# A minibinder for an ArsR/SmtB family transcription factor

The binder covered a largely helical surface on an ArsR/SmtB family transcription factor from Lactobacillales. Helices from near both ends of the target chain formed this site, mixing nonpolar side chains with polar and charged ones.

Target sequence: MSQDNKLIDDDRLLQKVQKIFHILSNETRLRIILSLDEQEMNVRQLEEAVGLSQSAISHQLAILRECDLVNSEKIGKTRVYRLSDDHVRGMIDTLVIHSQEQDQQE

Starting binder: SSPADRAREIIKKIKDPEIRRLAEKVLKLGMEMAREAAEAIALGLAPEDEPENPEIILLLAPTLVHMLYQLAERRRREAEANN

Computed backbone of the complex, before any changes:
């Protein structure tokens, strides 16, 4: 019984993958993520990069932080956001590469 | 080639059968979610505030499959280094 419980739990993993699909399929959240892939940013920089209000950006950042896709750190009086870790960055880099390959297949 | 076709080609390269099966399930899930998102849009049932974009879902599927391929390759290289 205990030995069988330690194999891959496909249902739990697929629920996490489904959440990734859901969270990243939203264009606003994807644009925030892509901006953070280029560099760390505070909310003002994200507002400028994405073209949304500061409150809208803060709302989306809260969602992304809950999902562990972004982290933040207070530097002085400013809160700076970044992608959570190298695994998240690797995922986003791969998405960009695949998107560029599609554009070149004219 | 379509994003699903690219994902299928990547899946063929995955030698670890457990990871390959997982990649097949991830692709199936992505295709189902993209179909559901497209259908919701066509029927006017998409959420007003944050609709899911089926084209982005279809691009994410091969991305996640590729990450599983990289995981399988890393495990294989680590097993070889321990021999």
């Amino acid at each position: 019984m205990s030995q069988d419980n330690k194999l891959i739990d496909d249902d739990r993993l697929l629920q996490k993958v489904q959440k990734i699909f859901h969270i990243l399929s939203n264009e606003t959240r994807l644009r925030i993520i892509l901006s953070l892939d280029e560099q760390e940013m505070n909310v003002r920089q994200l507002e400028e990069a994405v073209g949304l209000s500061q409150s809208a950006i803060s709302h989306q950042l809260a969602i992304l932080r809950e999902c562990d896709l972004v982290n933040s750190e207070k530097i002085g009086k400013t809160r700076v956001y970044r992608l959570s870790d190298d695994h998240v960055r690797g995922m986003i880099d791969t998405l960009v590469i695949h998107s560029q390959e599609q554009d070149q297949q004219e | 080639s379509s994003p699903a076709d690219r994902a299928r080609e990547i899946i063929k390269k995955i030698k670890d059968p457990e990871i390959r099966r997982l990649a097949e399930k991830v692709l199936k899930l992505g295709m189902e979610m993209a179909r559901e998102a497209a259908e919701a849009i066509a029927l006017g049932l998409a959420p007003e505030d944050e609709p899911e974009n089926p084209e982005i879902i279809l691009l994410l599927a091969p991305t996640l499959v590729h990450m599983l391929y990289q995981l399988a390759e890393r495990r294989r290289r680590e097993a070889e280094a321990n021999n």

At the outset, binder helix 2 lay along target L13, V17 and F21, a loop passed target H22 and S25, and helix 3 reached across target F21 to M91, L95 and H98. The structures were computed, not measured, so every effect on binding is a prediction. Each mutant was made from, and compared with, the working design, meaning the best binder so far.

1. E18→F + L29→F left predicted binding essentially unchanged, and the starting design was kept. Binder F18 found a new contact with target D9, while F29 held target Q18 and F21 but lost V17. Gains and losses may have offset each other.

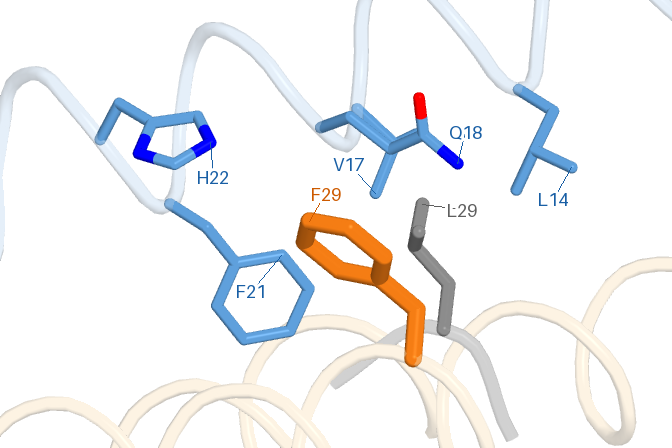
Binder L29→F near target V17, Q18 and F21, with the old side chain gray, the new one orange and target residues blue. Only one of the repeated predictions is pictured each time, with dashes for its possible hydrogen bonds; only those that persist from model to model count as bonds in the text.

2. G30→T + M33→Q was strongly disfavored by the calculation. Binder G30 had grazed target F21, and M33 had rested against target Q18 and F21. The mutant could not be placed reliably, so crowding or added polarity beside that ring is only a possible cause.

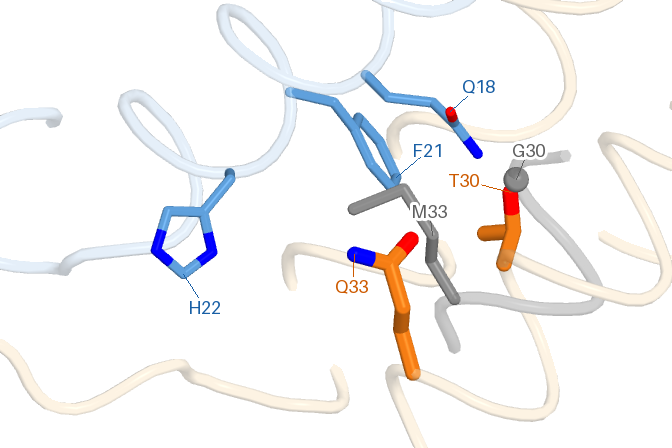
Binder G30→T + M33→Q with target Q18, F21 and H22.

3. With I56→T + L59→W, predicted binding was greatly reduced. Binder I56 had touched target S25, E27 and L30, but the smaller, polar threonine reached only S25. The tryptophan, like the leucine before it, merely skimmed target L95 and Q102, apparently offering little compensation.

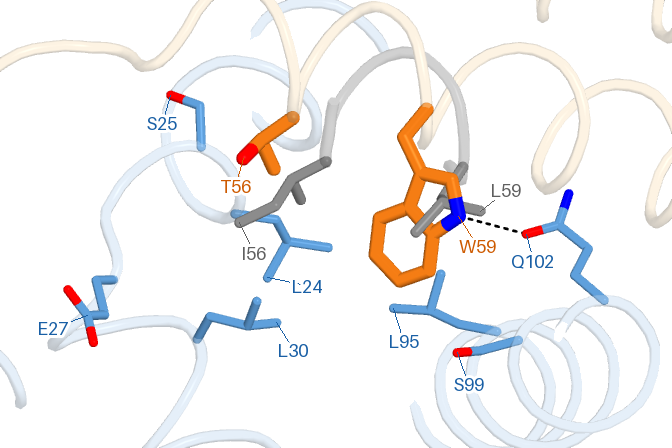
Binder I56→T + L59→W with target S25, E27, L30, L95 and Q102.

4. The calculation was indifferent to E52→L + L64→Y, and the pair was not kept. Binder L52 stayed against target H22 but gave up the glutamate's hydrogen bond. Binder Y64 remained on target F21 while exchanging M91 for V17, shifting its coverage of the nonpolar surface.

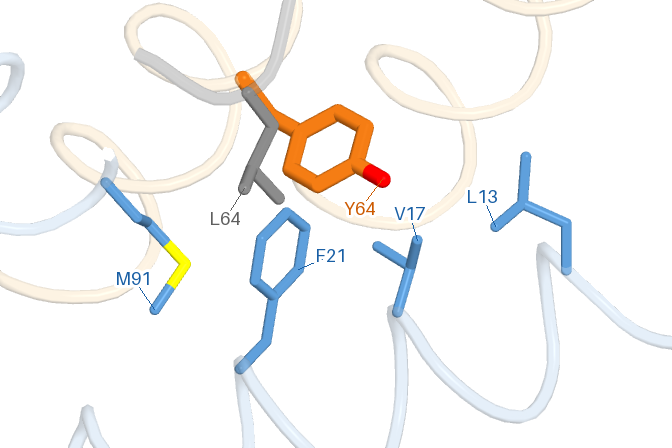
Binder L64→Y among target L13, V17, F21 and M91.

5. L22→M + L64→N sharply reduced predicted binding. Binder M22 extended from target L13 to D10 and L14, whereas N64 lost target M91 and sat against V17 and F21. Placing an amide among nonpolar groups may have been costly, although the two mutations were not separated.

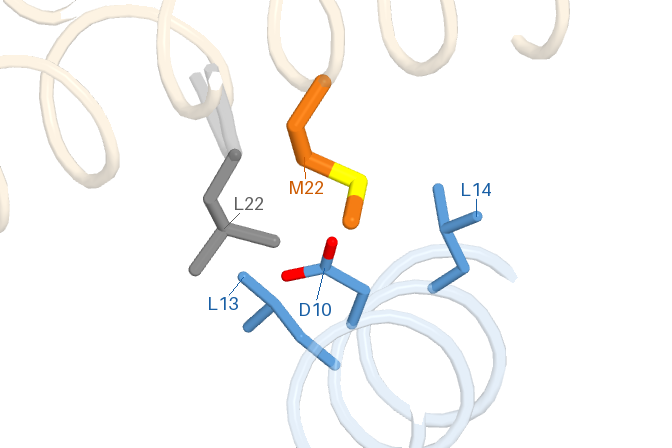
Binder L22→M beside target D10, L13 and L14.

6. D5→E + L64→F was favored by the calculation and became the working design. Binder F64 kept the leucine's contacts with target F21 and M91 and added V17 and I20. Position 5 had no lasting contact in either form, so better filling by a nonpolar ring is a plausible, though unisolated, explanation.

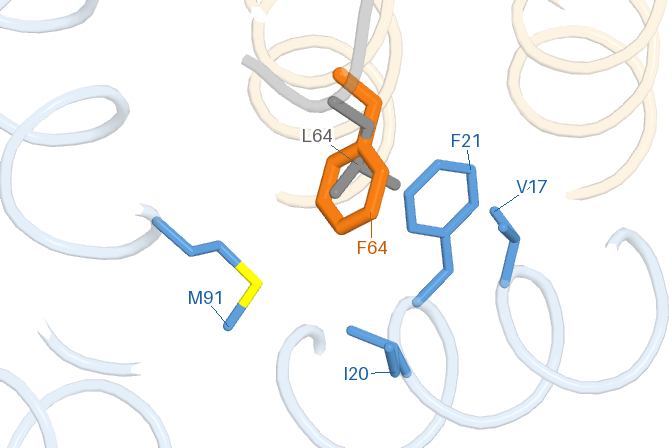
Binder L64→F among target V17, I20, F21 and M91.

7. After L59→Y + T63→I, predicted binding was reduced. Binder L59 now lay against target L95 and S99, but tyrosine only brushed L95 and Q102. Binder I63 added target H98 to T94 and L95, which seemingly did not offset this or the loosening at target F21 and M91.

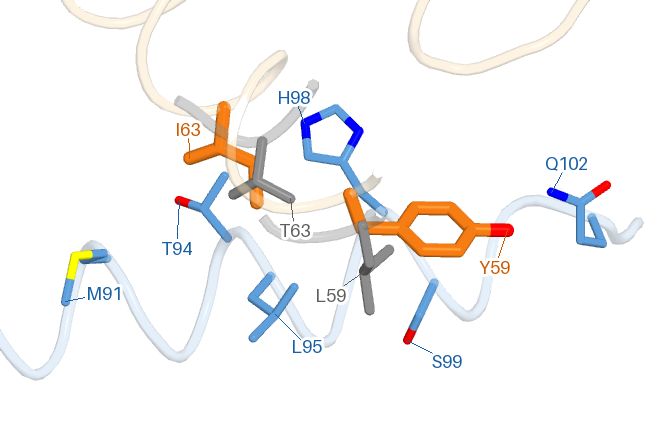
Binder L59→Y + T63→I with target T94, L95, H98 and S99.

8. The calculation strongly disfavored N53→E + I56→F. The backbone hydrogen bond from binder position 53 to target S25 survived, and F56 kept the isoleucine's partners while adding target N26. These contacts do not explain the result.

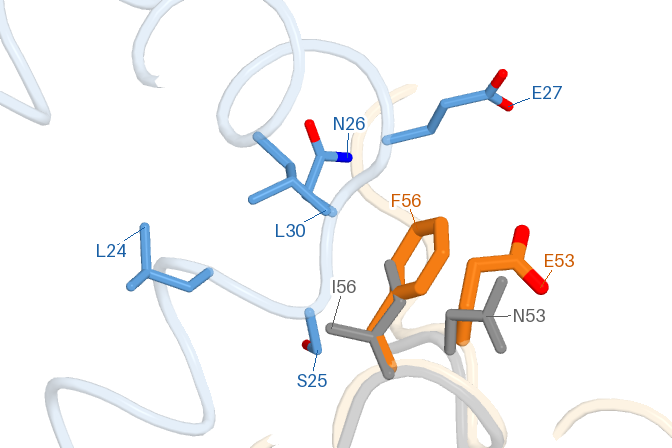
Binder N53→E + I56→F near target S25, N26, E27 and L30.

9. For L60→S + F64→V, predicted binding was much reduced, and no dependable bound model emerged. Binder L60 had met target F21, L24 and L95, next to the surface covered by binder F64. Shrinking both side chains probably removed much of the interface's hydrophobic core.

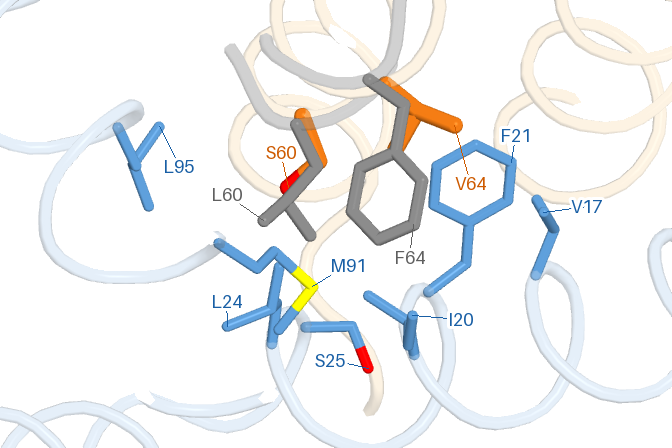
Binder L60→S + F64→V with target V17, I20, F21, L24, M91 and L95.

10. N53→D + I56→V was disfavored by the calculation. Binder D53 preserved the backbone bond to target S25, while the shorter V56 retained target S25 and L30 but lost E27. Thinner packing, or a new negative charge near that glutamate, could have been responsible.

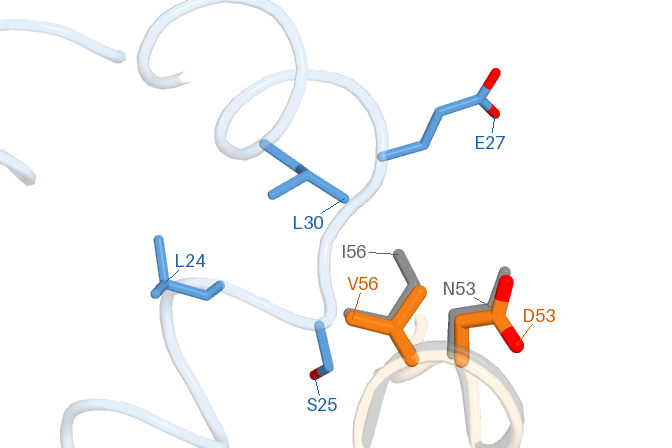
Binder N53→D + I56→V near target S25, E27 and L30.

11. With V26→I + P51→R, predicted binding was improved, and both mutations were carried forward. Binder I26, longer by a methyl group, reached target V17 as well as F21. In the loop, where proline had made only glancing contact, binder R51 and D49 formed backbone hydrogen bonds with target N26. Either change may have helped.

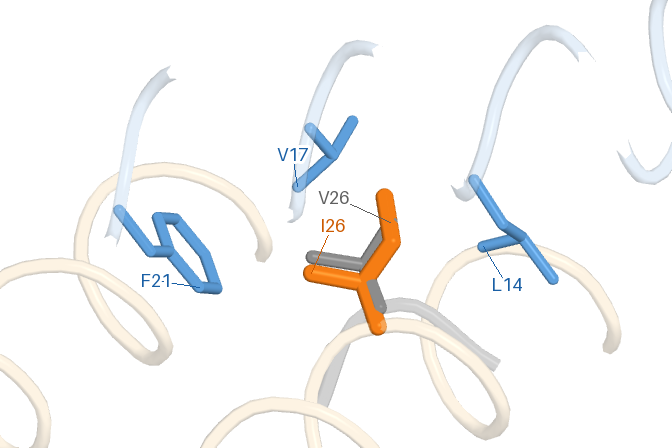
Binder V26→I beside target L14, V17 and F21.

12. R6→E + G30→E greatly reduced predicted binding. Binder position 6 traded contact with target Q102 for a hydrogen bond to H98. Binder E30 pressed against target F21, while binder A61 lost that ring and L59 left target L95 and S99. A charged side chain replacing glycine may have disturbed the fit.

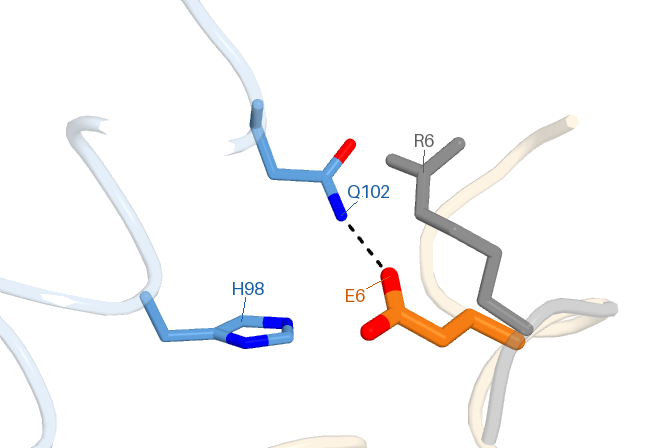
Binder R6→E with target H98 and Q102.

13. The calculation disfavored R51→Y + L60→M. Binder Y51 maintained the backbone bond with target N26, and M60 kept target F21, L24 and L95 while adding S25. Since the old contacts persisted, the cause remained unclear.

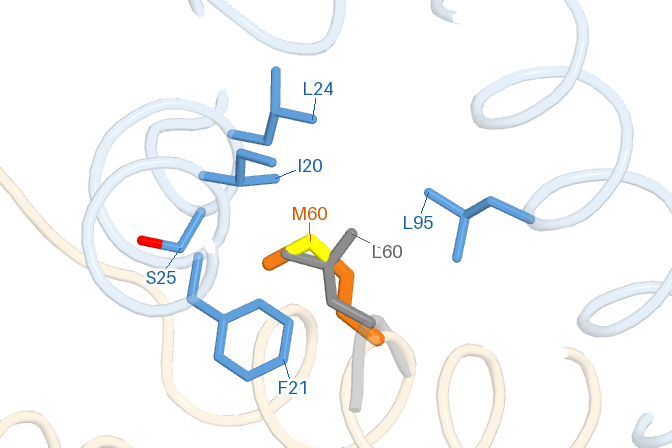
Binder L60→M among target F21, L24, S25 and L95.

14. G30→P + L60→R was heavily disfavored by the calculation, which found no trustworthy arrangement of the complex. Both original residues had faced target F21. Proline may have distorted helix 2, and arginine would have brought charge to the nonpolar patch of target F21, L24 and L95.

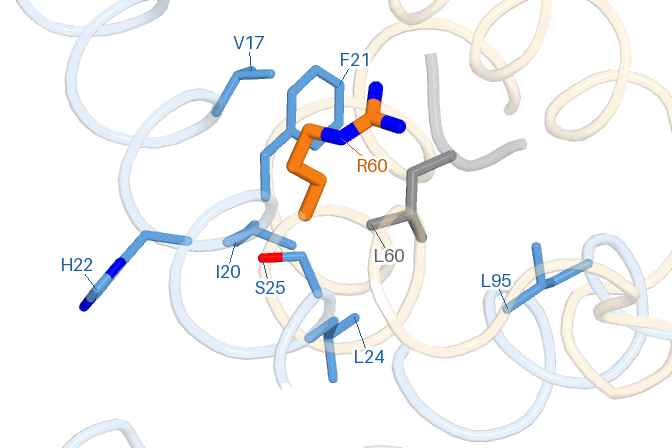
Binder L60→R, laid onto the earlier design's pose, with target F21, L24 and L95.

15. With L29→F + E50→D, predicted binding was reduced. Binder D50 gained a salt bridge to target R29, and F29 exchanged target V17 for F21. As in mutant 1, binder M33 and E52 lost packing contacts. Here the hydrogen bond from binder N53 to target E27 also disappeared, perhaps tipping the balance.

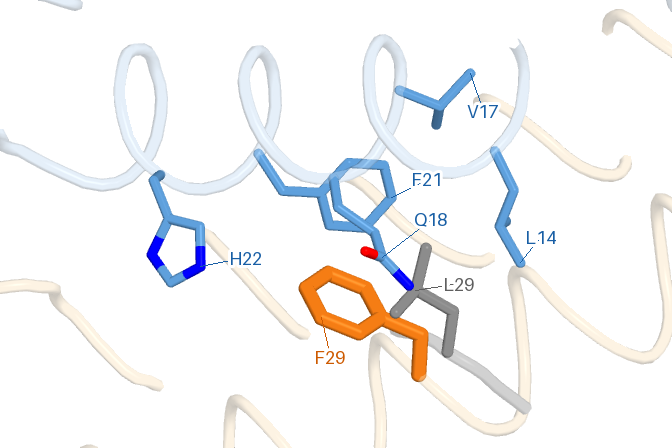
Binder L29→F beside target V17, Q18, F21 and H22.

16. P62→L + H66→Y improved predicted binding and gave the next working design. Binder L62 reached target H98, where proline had made no persistent contact. Binder Y66 settled against target T94 and H98, whereas histidine had only grazed T94. Together they appeared to cover this target helix more fully, and binder R6 gained a salt bridge to target E101.

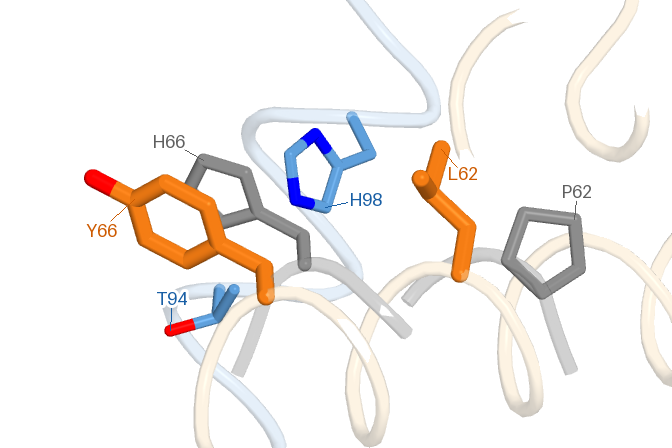
Binder P62→L + H66→Y with target T94 and H98.

17. After E52→Q + Y66→H, predicted binding was about unchanged, so the working design stood. Binder Q52 preserved the hydrogen bond to target H22, suggesting that charge was unnecessary there. Binder H66 lost target T94 but hydrogen-bonded to H98, so tyrosine may have been dispensable in this setting.

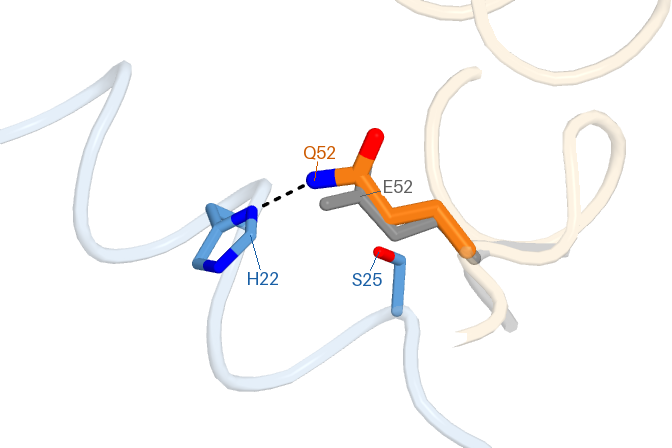
Binder E52→Q near target H22 and S25.

The best design overall was mutant 16, carrying D5→E + V26→I + P51→R + P62→L + L64→F + H66→Y. Its predicted binding was greatly improved over the start, and its interface was modeled with confidence.

Final binder: SSPAERAREIIKKIKDPEIRRLAEKILKLGMEMAREAAEAIALGLAPEDERENPEIILLLALTFVYMLYQLAERRRREAEANN

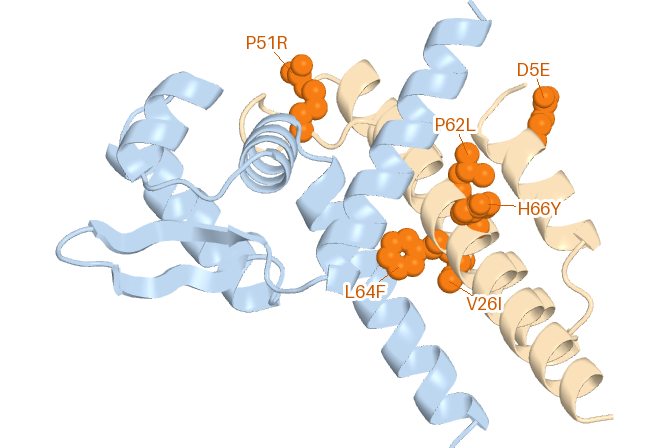
The final complex, with the target pale blue, the binder pale orange and side chains that differ from the start as orange spheres.

The predictions favor a nonpolar core around target F21, with leucine at binder position 60, phenylalanine at 64 and isoleucine at 26, flanked by L29 and M33. They also favor isoleucine at binder 56 against target S25 and L30, and coverage of target T94 and H98 by leucine at 62 with tyrosine or histidine at 66. In the binder loop, the preferred pattern is backbone hydrogen bonding from N53 to target S25, and from D49 and R51 to target N26.

Because mutations came in pairs, individual preferences remain inferences. With that limit, the predictions argue against replacing binder G30, making 60 small or charged, putting valine or asparagine at 64, resizing I56, or placing acids at 53 or large aromatics at 59.